Scientist: The target is Type II secretion system protein M from Stenotrophomonas humi: MQHLRANAARLVAGGQLAAQMNATDLSAMLAASAGKHGLSIALLQPRPDQRIAVTLSGHPSAVVAWLEELQNAGVAMTELTLAQGEDGSWKGDMLLSGPGS

The starting minibinder is: MPFRFSLELGDGSSEDILFIRFLDVMLRWIERYLSPKSSPETLRQALRTLERLYRILKKAYKKPKDPEERKAILRLLRRIKRFIRKIRRKIKSQ

In silico complex, binder last:
């Protein structure tokens, strides 16, 4: 335990990032953060090279806040499709990868 | 590695503030996506995305708006234009 990696909070506070987030950890973080914002995940699918394909929907303000959180966390995004539904909700399809990628 | 952006959103006055916030987030991602060693292909893809965002935002600027929203859109337009010029210079140097 004493010689293992520092937790994510200590790594950020220390100003040095020594570890990349693997797809399993990224998937868990995406699901938890989307749930925190009240977003509905329709698809969360691992892809090659530690990427995750995400399809979700929700209120526009929640989608924007969630994207802001991901950007602040250092999550990389290479694809995004957004559309507005009849009820005004947003549906998004995106391809994400973890910090340090 | 392609950066693809497709946006189909309805027009509504209450959505303008959210749209401005959304574009700010996207600009930050595009800026982070680019590196000093980005390939010419990656830079051209980023340029196309920025030019598309510029057109969308300029269209939004033409609509009647509260003065604060208009100022925010103008700041984003200037930021995108500076970024486009930076990318064009980088492409020519490669």
């Amino acid at each position: 335990m004493q010689h293992l990696r520092a937790n994510a909070a200590r790594l950020v506070a220390g100003g040095q990032l020594a570890a990349q987030m693997n797809a399993t950890d990224l998937s868990a973080m995406l699901a938890a953060s989307a749930g925190k914002h009240g977003l509905s995940i329709a698809l969360l699918q691992p892809r090659p090279d530690q990427r995750i394909a995400v399809t979700l929907s929700g209120h526009p303000s929640a989608v924007v806040a969630w994207l802001e959180e991901l950007q602040n966390a250092g999550v990389a995004m290479t694809e995004l499709t957004l559309a507005q539904g009849e009820d005004g909700s947003w549906k998004g399809d995106m391809l994400l990868s973890g910090p340090g990628s | 590695m392609p950066f693809r952006f497709s946006l189909e959103l309805g027009d509504g006055s209450s959505e303008d503030i959210l749209f401005i916030r959304f574009l700010d987030v996207m600009l930050r991602w595009i800026e982070r996506y680019l590196s000093p060693k980005s390939s010419p292909e990656t830079l051209r893809q980023a340029l196309r995305t920025l030019e598309r965002l510029y057109r969308i935002l300029k269209k939004a600027y033409k609509k009647p708006k509260d003065p604060e929203e208009r100022k925010a859109i103008l700041r984003l337009l200037r930021r995108i234009k500076r970024f486009i010029r930076k990318i064009r210079r980088k492409i020519k140097s490669q």

Colleague: All structures and outcomes here come from computational prediction, not from an assay.

Scientist: Does R4M+L9I make the binder stick better to the target?

Colleague: No, predicted binding stays roughly where it was, so the starting design remains the parent sequence. Binder position 4, in the first strand, hydrogen-bonds to target T78 and L80 through its backbone, which methionine does too. In the following loop, I9 keeps the contact with target W90 and adds A83 and Q84, without evident benefit.

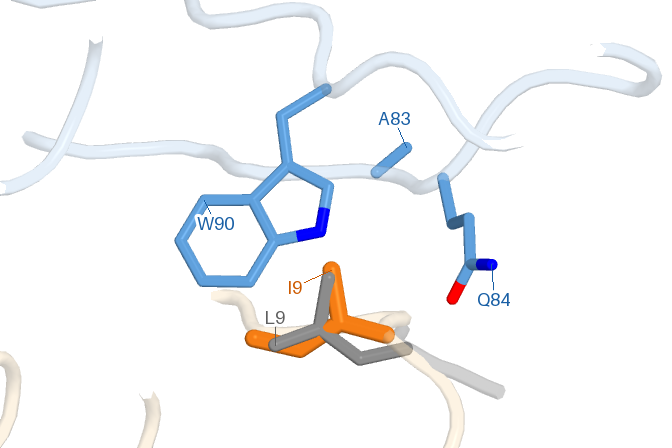
Binder L9I beside target A83, Q84 and W90, with the old side chain gray, the new one orange and target residues blue. Here and below, any dashes link polar atoms that lie close in one sampled model; the text counts only contacts that most of the models share.

Scientist: Is binding preserved in the F3Y+F22M design?

Colleague: Yes, it is essentially preserved in the prediction, and the parent sequence stays. Binder F3 rests against target T78, while Y3 only grazes M77 and T78. In the binder's first helix, the flexible M22 keeps target L67 and L82 but trades L80 and W90 for V64.

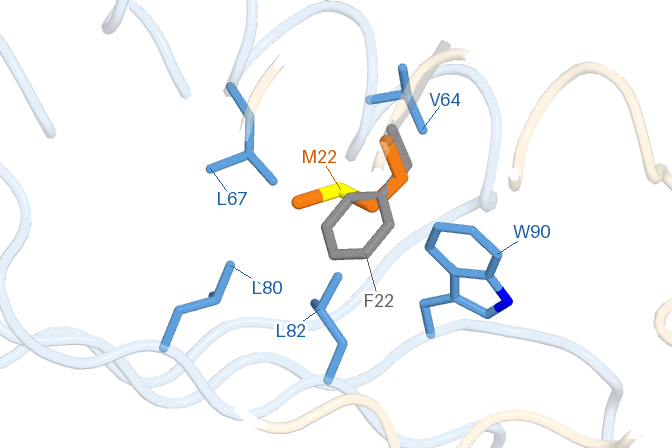
Binder F22M among target V64, L67, L80, L82 and W90.

Scientist: How does M1N+W29L fare against the parent sequence?

Colleague: It is predicted to fare about equally and is not kept. Binder N1 exchanges contact with target T78 for a hydrogen bond to R51. In the helix, the smaller L29 still meets target Q71 and M77, but loses L67, L70 and tryptophan's hydrogen bond to the V75 backbone. The changes may offset each other, or both may matter little.

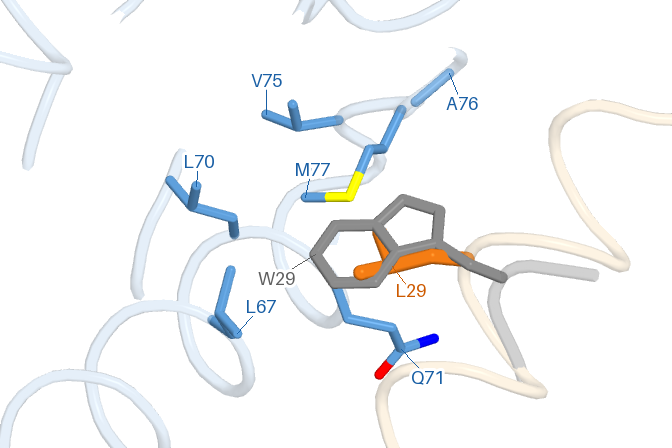
Binder W29L near target L67, L70, Q71, V75 and M77.

Scientist: What's the likely effect of W29F+Y33T?

Colleague: A gain in predicted binding, so this becomes the parent sequence. Binder F29 gives up the hydrogen bond to target V75, but its ring still covers L67, L70, Q71 and M77. One helical turn along, Y33 leans on target T78, whereas the short T33 hydrogen-bonds to the M77 backbone. Binder R32 also gains contact with target Q71 and A76. Smaller side chains may let the helix settle better, though neither substitution can be credited alone.

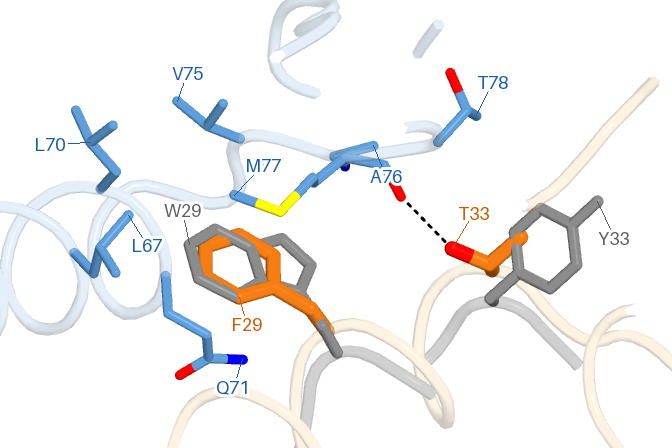
Binder W29F+Y33T with target L67, L70, Q71, M77 and T78.

Scientist: Does binding get worse or better with R4Y+S6T?

Colleague: Most likely neither, by the prediction, and both substitutions are dropped. Binder Y4 keeps its backbone bond to target L80 but loses the one to T78. Binder T6 keeps its bond to target L82 but loses the L80 bond and the T81 contact. The remaining strand pairing apparently suffices.

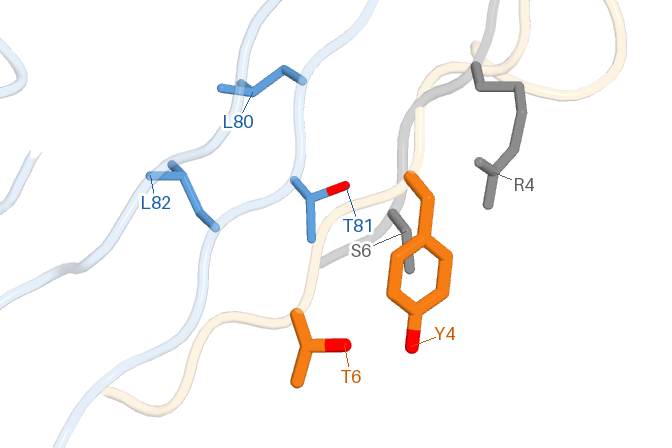
Binder R4Y+S6T beside target L80, T81 and L82, with the old binder laid onto the new pose.

Scientist: Does L9I+F22L improve or worsen binding?

Colleague: It improves predicted binding, and both substitutions join the parent sequence. Binder I9 holds target L82 and W90 while swapping A83 for Q84. Binder L22 retains target V64, L82 and W90 but releases L67 and L80, and binder F5 gains target T78. Since L9I is neutral alongside R4M, a compact leucine suiting this hydrophobic patch is a plausible cause, but the pair may be needed.

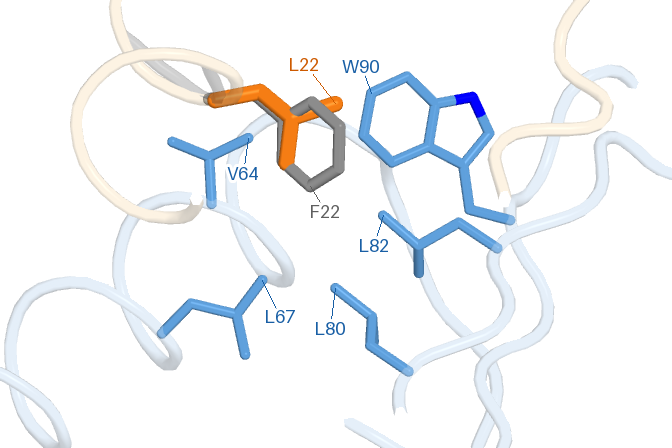
Binder F22L among target V64, L67, L80, L82 and W90.

Scientist: Does L18T+R32E make the binder stick better?

Colleague: No, modelled binding stays about level, so the parent sequence stands. On the binder helix, T18 keeps target P60 and V64 but loses S61. Binder R32 bonds to the backbones of target Q71 and V75 and lies against G74 and A76, whereas E32 only hydrogen-bonds to Q71. The contacts don't explain why these losses cost so little.

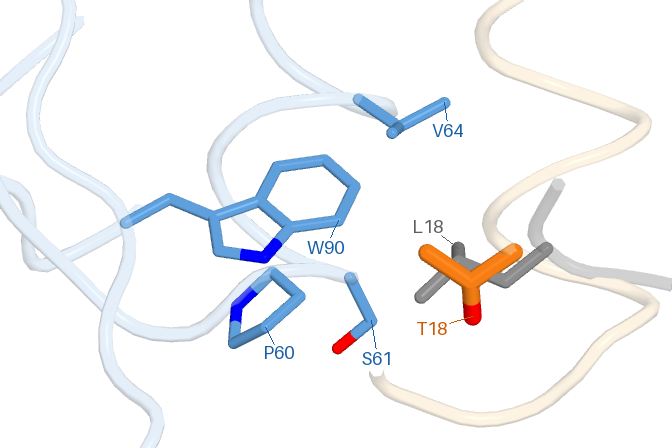
Binder L18T near target P60, S61, V64 and W90.

Scientist: Is binding preserved with S14I+P36K?

Colleague: Preserved and improved, according to the prediction, and this is the new parent sequence. Neither original loop residue has a lasting contact with the target. Binder I14 now nestles against target P60 and W90, while K36 merely brushes target S101. Covering those nonpolar rings with a branched hydrophobic side chain seems the likelier source of the gain, although the substitutions are not separated.

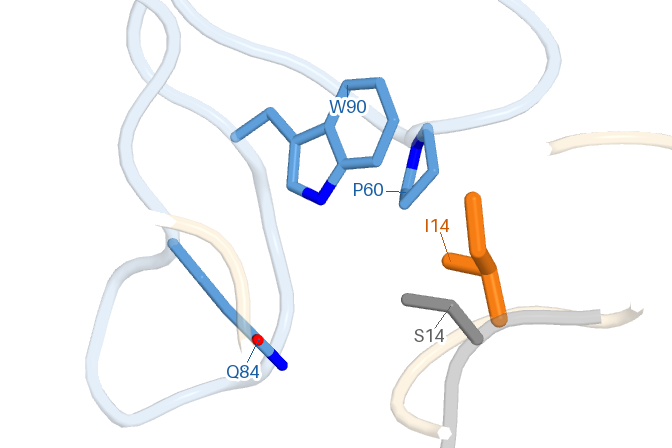
Binder S14I beside target P60, Q84 and W90.

Scientist: How does F5Y+E8D compare with the parent sequence?

Colleague: It fares about equally in the prediction and is set aside. Like phenylalanine, binder Y5 lies across target M77, T78 and L80, and it adds a hydrogen bond to the M77 backbone. Binder D8 keeps the contact with target A83 and the backbone bonds to L82 and Q84, which need no particular side-chain length.

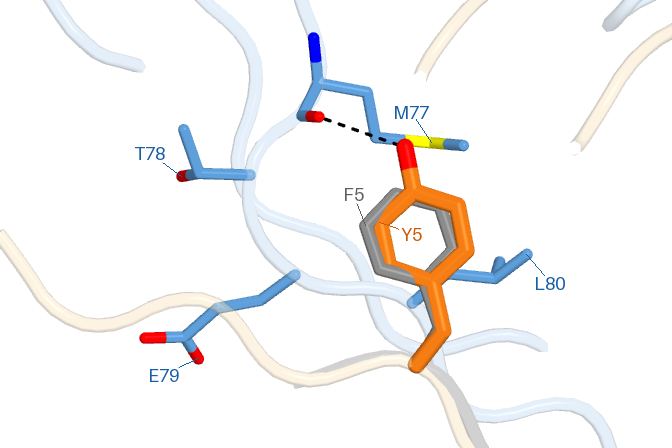
Binder F5Y against target M77, T78, E79 and L80.

Scientist: What's the likely effect of L7R+R28K?

Colleague: A large loss in predicted binding, so neither is carried forward. Binder L7 sits against target L82, but R7 finds no stable partner. Nearby, binder R4 loses its backbone bond to target T78 and F5 loses M77 and T78, though F3 picks up M77. Binder K28 meets target Q71 as arginine does. The probable trouble is a charge at a hydrophobic site, unsettling the strand.

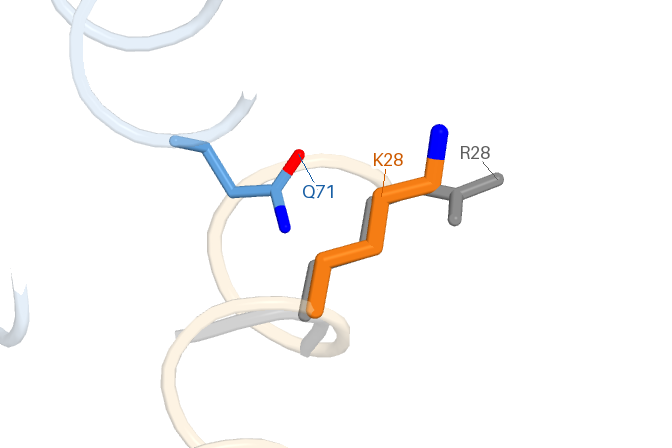
Binder R28K next to target Q71.

Scientist: Is binding worse or better with F5Y+S6E?

Colleague: Neither, as modelled, and the parent sequence is unchanged. Binder Y5 again adds its bond to the target M77 backbone. Binder E6 pairs with target L80 and L82 through the main chain just as serine does, which may be why this strand position accepts a charge.

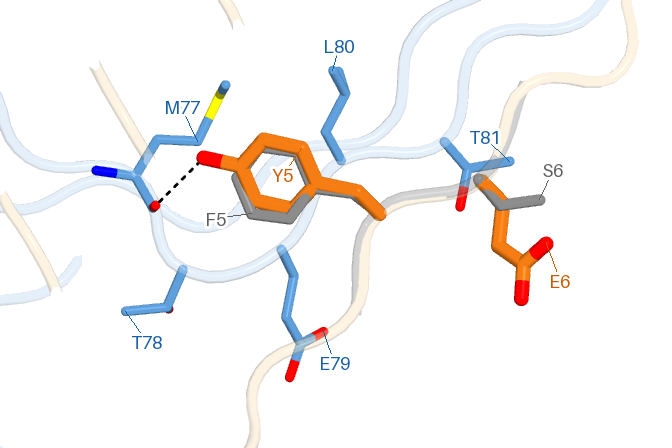
Binder F5Y+S6E along target M77, T78, E79, L80 and T81.

Scientist: Does L18Y+R32L improve or worsen binding?

Colleague: It worsens predicted binding and is discarded. Binder Y18 touches target P60 and S61 but not V64, and binder L22 loses V64 too. Binder L32 keeps only target A76, without arginine's hydrogen bonds. Because the design containing R32E tolerates losing arginine, I suspect the bulky tyrosine disturbs the fit around target V64, but L32 may contribute.

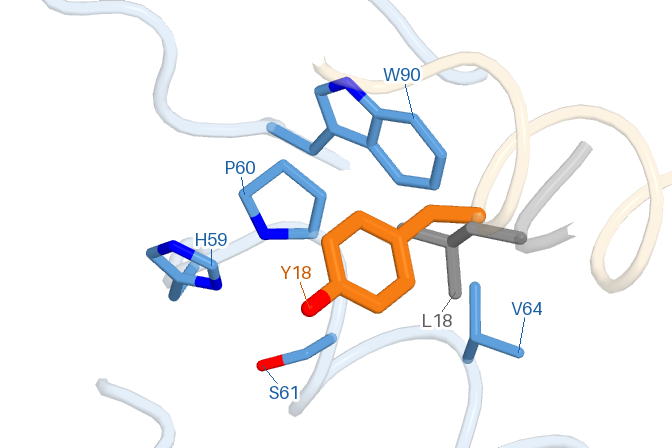
Binder L18Y near target P60, S61, V64 and W90.

Scientist: Does F3L+F5Y make the binder stick better?

Colleague: No, computed binding stays roughly where it was, and so does the parent sequence. Binder position 3 only skims target T78 with either side chain. Binder Y5 keeps the ring's contacts, bonds to the target M77 backbone and also reaches E79, so extra contacts need not mean a gain.

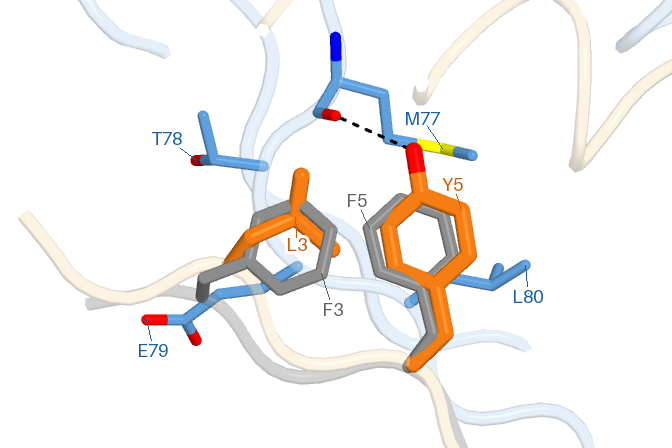
Binder F3L+F5Y beside target M77, T78, E79 and L80.

Scientist: Is binding preserved in the F5L+R21Y design?

Colleague: No, it's predicted to be reduced, so the parent sequence stays. Binder L5 retains target L80 but loses M77 and T78. Binder Y21 still touches target V64, but replaces arginine's salt bridge to E68 with packing and a hydrogen bond. Other contacts shift both ways, including loss of the bond from binder G10 to target Q84. The missing ring, the missing charge pair or both could be responsible.

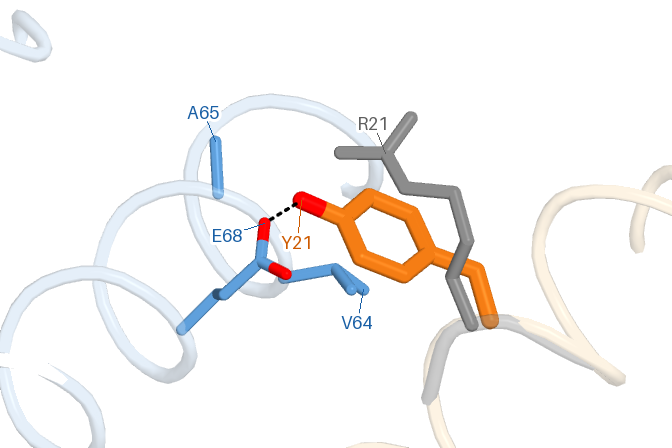
Binder R21Y facing target V64, A65 and E68.

Scientist: How does P2S+F5Y fare?

Colleague: About equally in the prediction, and it is not adopted. Binder P2 makes only glancing contact with target T78 and E79, whereas S2 hydrogen-bonds to E79. Binder Y5 repeats its bond to target M77. These bonds may do little more than replace bonds to water.

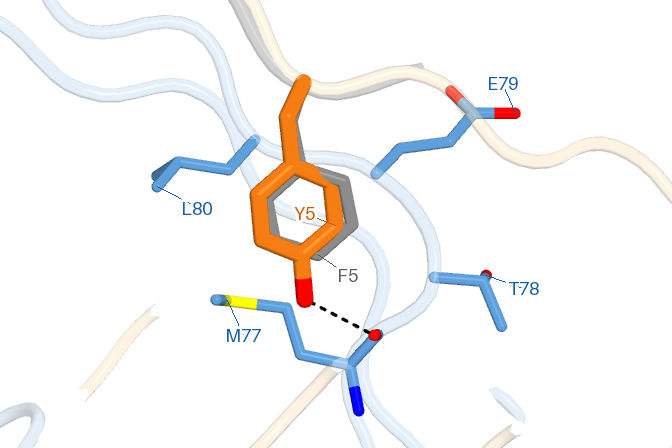
Binder F5Y with target M77, T78, E79 and L80.

Scientist: What's the likely effect of P2S+E8D?

Colleague: No real change in expected binding, so neither is kept. Binder S2 again bonds to target E79, and D8 reproduces glutamate's contacts with target L82, A83 and Q84. A polar contact so near the binder's terminus seems to add little.

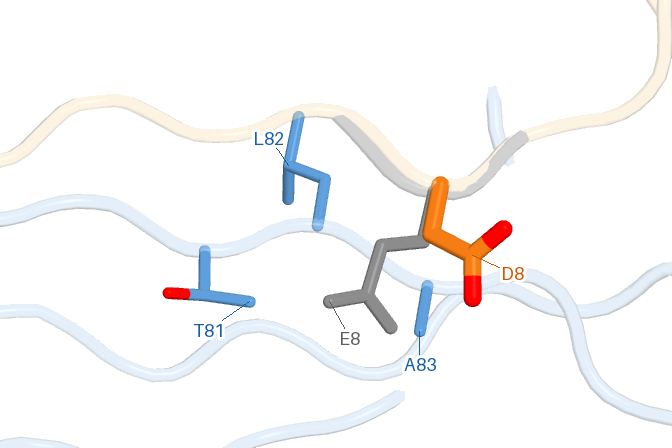
Binder E8D beside target T81, L82 and A83.

Scientist: Does binding get worse or better with E8F+R32N?

Colleague: Most likely neither, as computed, and the parent sequence holds. Binder F8 preserves the backbone bonds to target L82 and Q84 and touches T81 as well as A83. Binder N32 loses arginine's hydrogen bonds and only grazes target G74, V75 and A76, while binder F3 settles against target T78. Once more, the arginine looks replaceable.

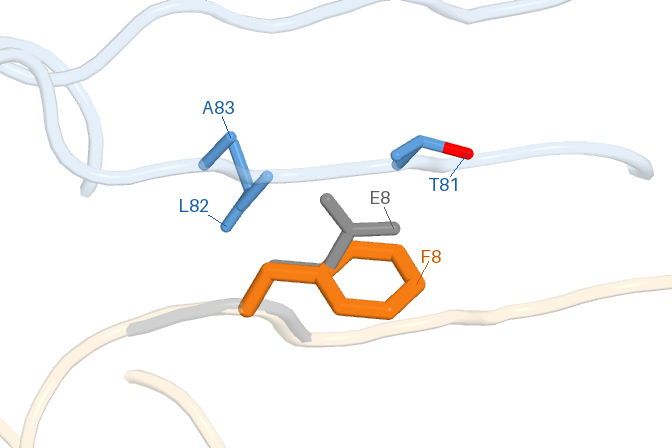
Binder E8F beside target T81, L82 and A83.

Scientist: Does F5S+S13L improve or worsen binding?

Colleague: It greatly worsens predicted binding and is rejected. Binder S5 loses target M77 and T78 and scarcely reaches L80. In the binder loop, L13 touches target Q84 without serine's hydrogen bond, and G10 loses its bond to Q84 too. New contacts from binder F3 and S6 do not compensate. Removing the ring probably uncovers hydrophobic surface, consistent with the design containing F5L, but the loop change may share the blame.

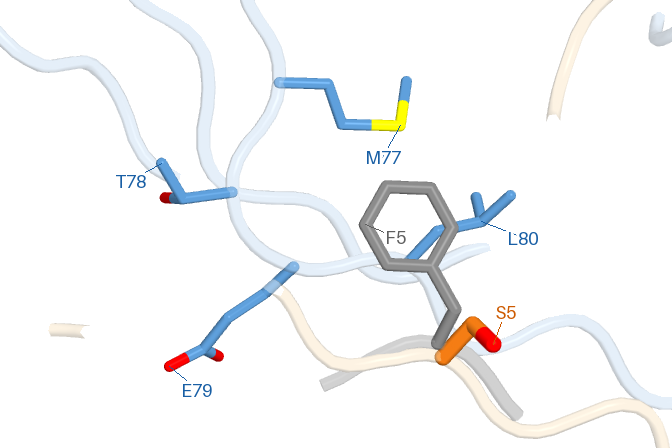
Binder F5S near target M77, T78, E79 and L80.

Scientist: Which design is best overall?

Colleague: The one carrying L9I+S14I+F22L+W29F+Y33T+P36K. It is predicted to bind far better than the start, with a confidently modelled interface.

Its sequence is: MPFRFSLEIGDGSIEDILFIRLLDVMLRFIERTLSKKSSPETLRQALRTLERLYRILKKAYKKPKDPEERKAILRLLRRIKRFIRKIRRKIKSQ

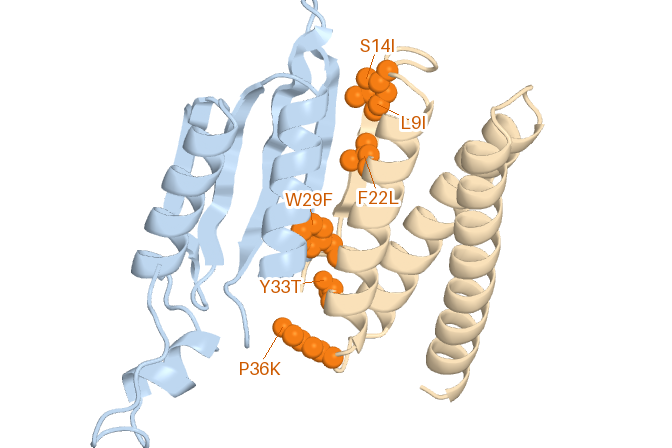
The whole final complex, with the target pale blue, the binder pale orange and side chains that differ from the start as orange spheres.

Scientist: What does this target want from a binder?

Colleague: The predictions favor a strand that pairs with target T78 through Q84 using the backbones of binder positions 4, 6 and 8, where side chains can vary. Between them, they favor an aromatic ring at 5, over target M77, T78 and L80, and leucine at 7, against target L82. The favored loop places isoleucines 9 and 14 on target W90, while binder G10 and S13 hydrogen-bond to target Q84.

On the helix, the favored arrangement puts leucines 18 and 22 around target V64, R21 opposite target E68, phenylalanine 29 against target L67, L70 and M77, and threonine 33 at the M77 backbone. Binder positions 2 and 3 look permissive, and 32 accepts glutamate or asparagine.

The predictions argue against a charge at binder position 7 or losing the ring at 5, and more tentatively against tyrosine at 18 or 21 and leucine at 13 or 32. Each of these comes from a paired substitution, so the blame on any single position remains an inference.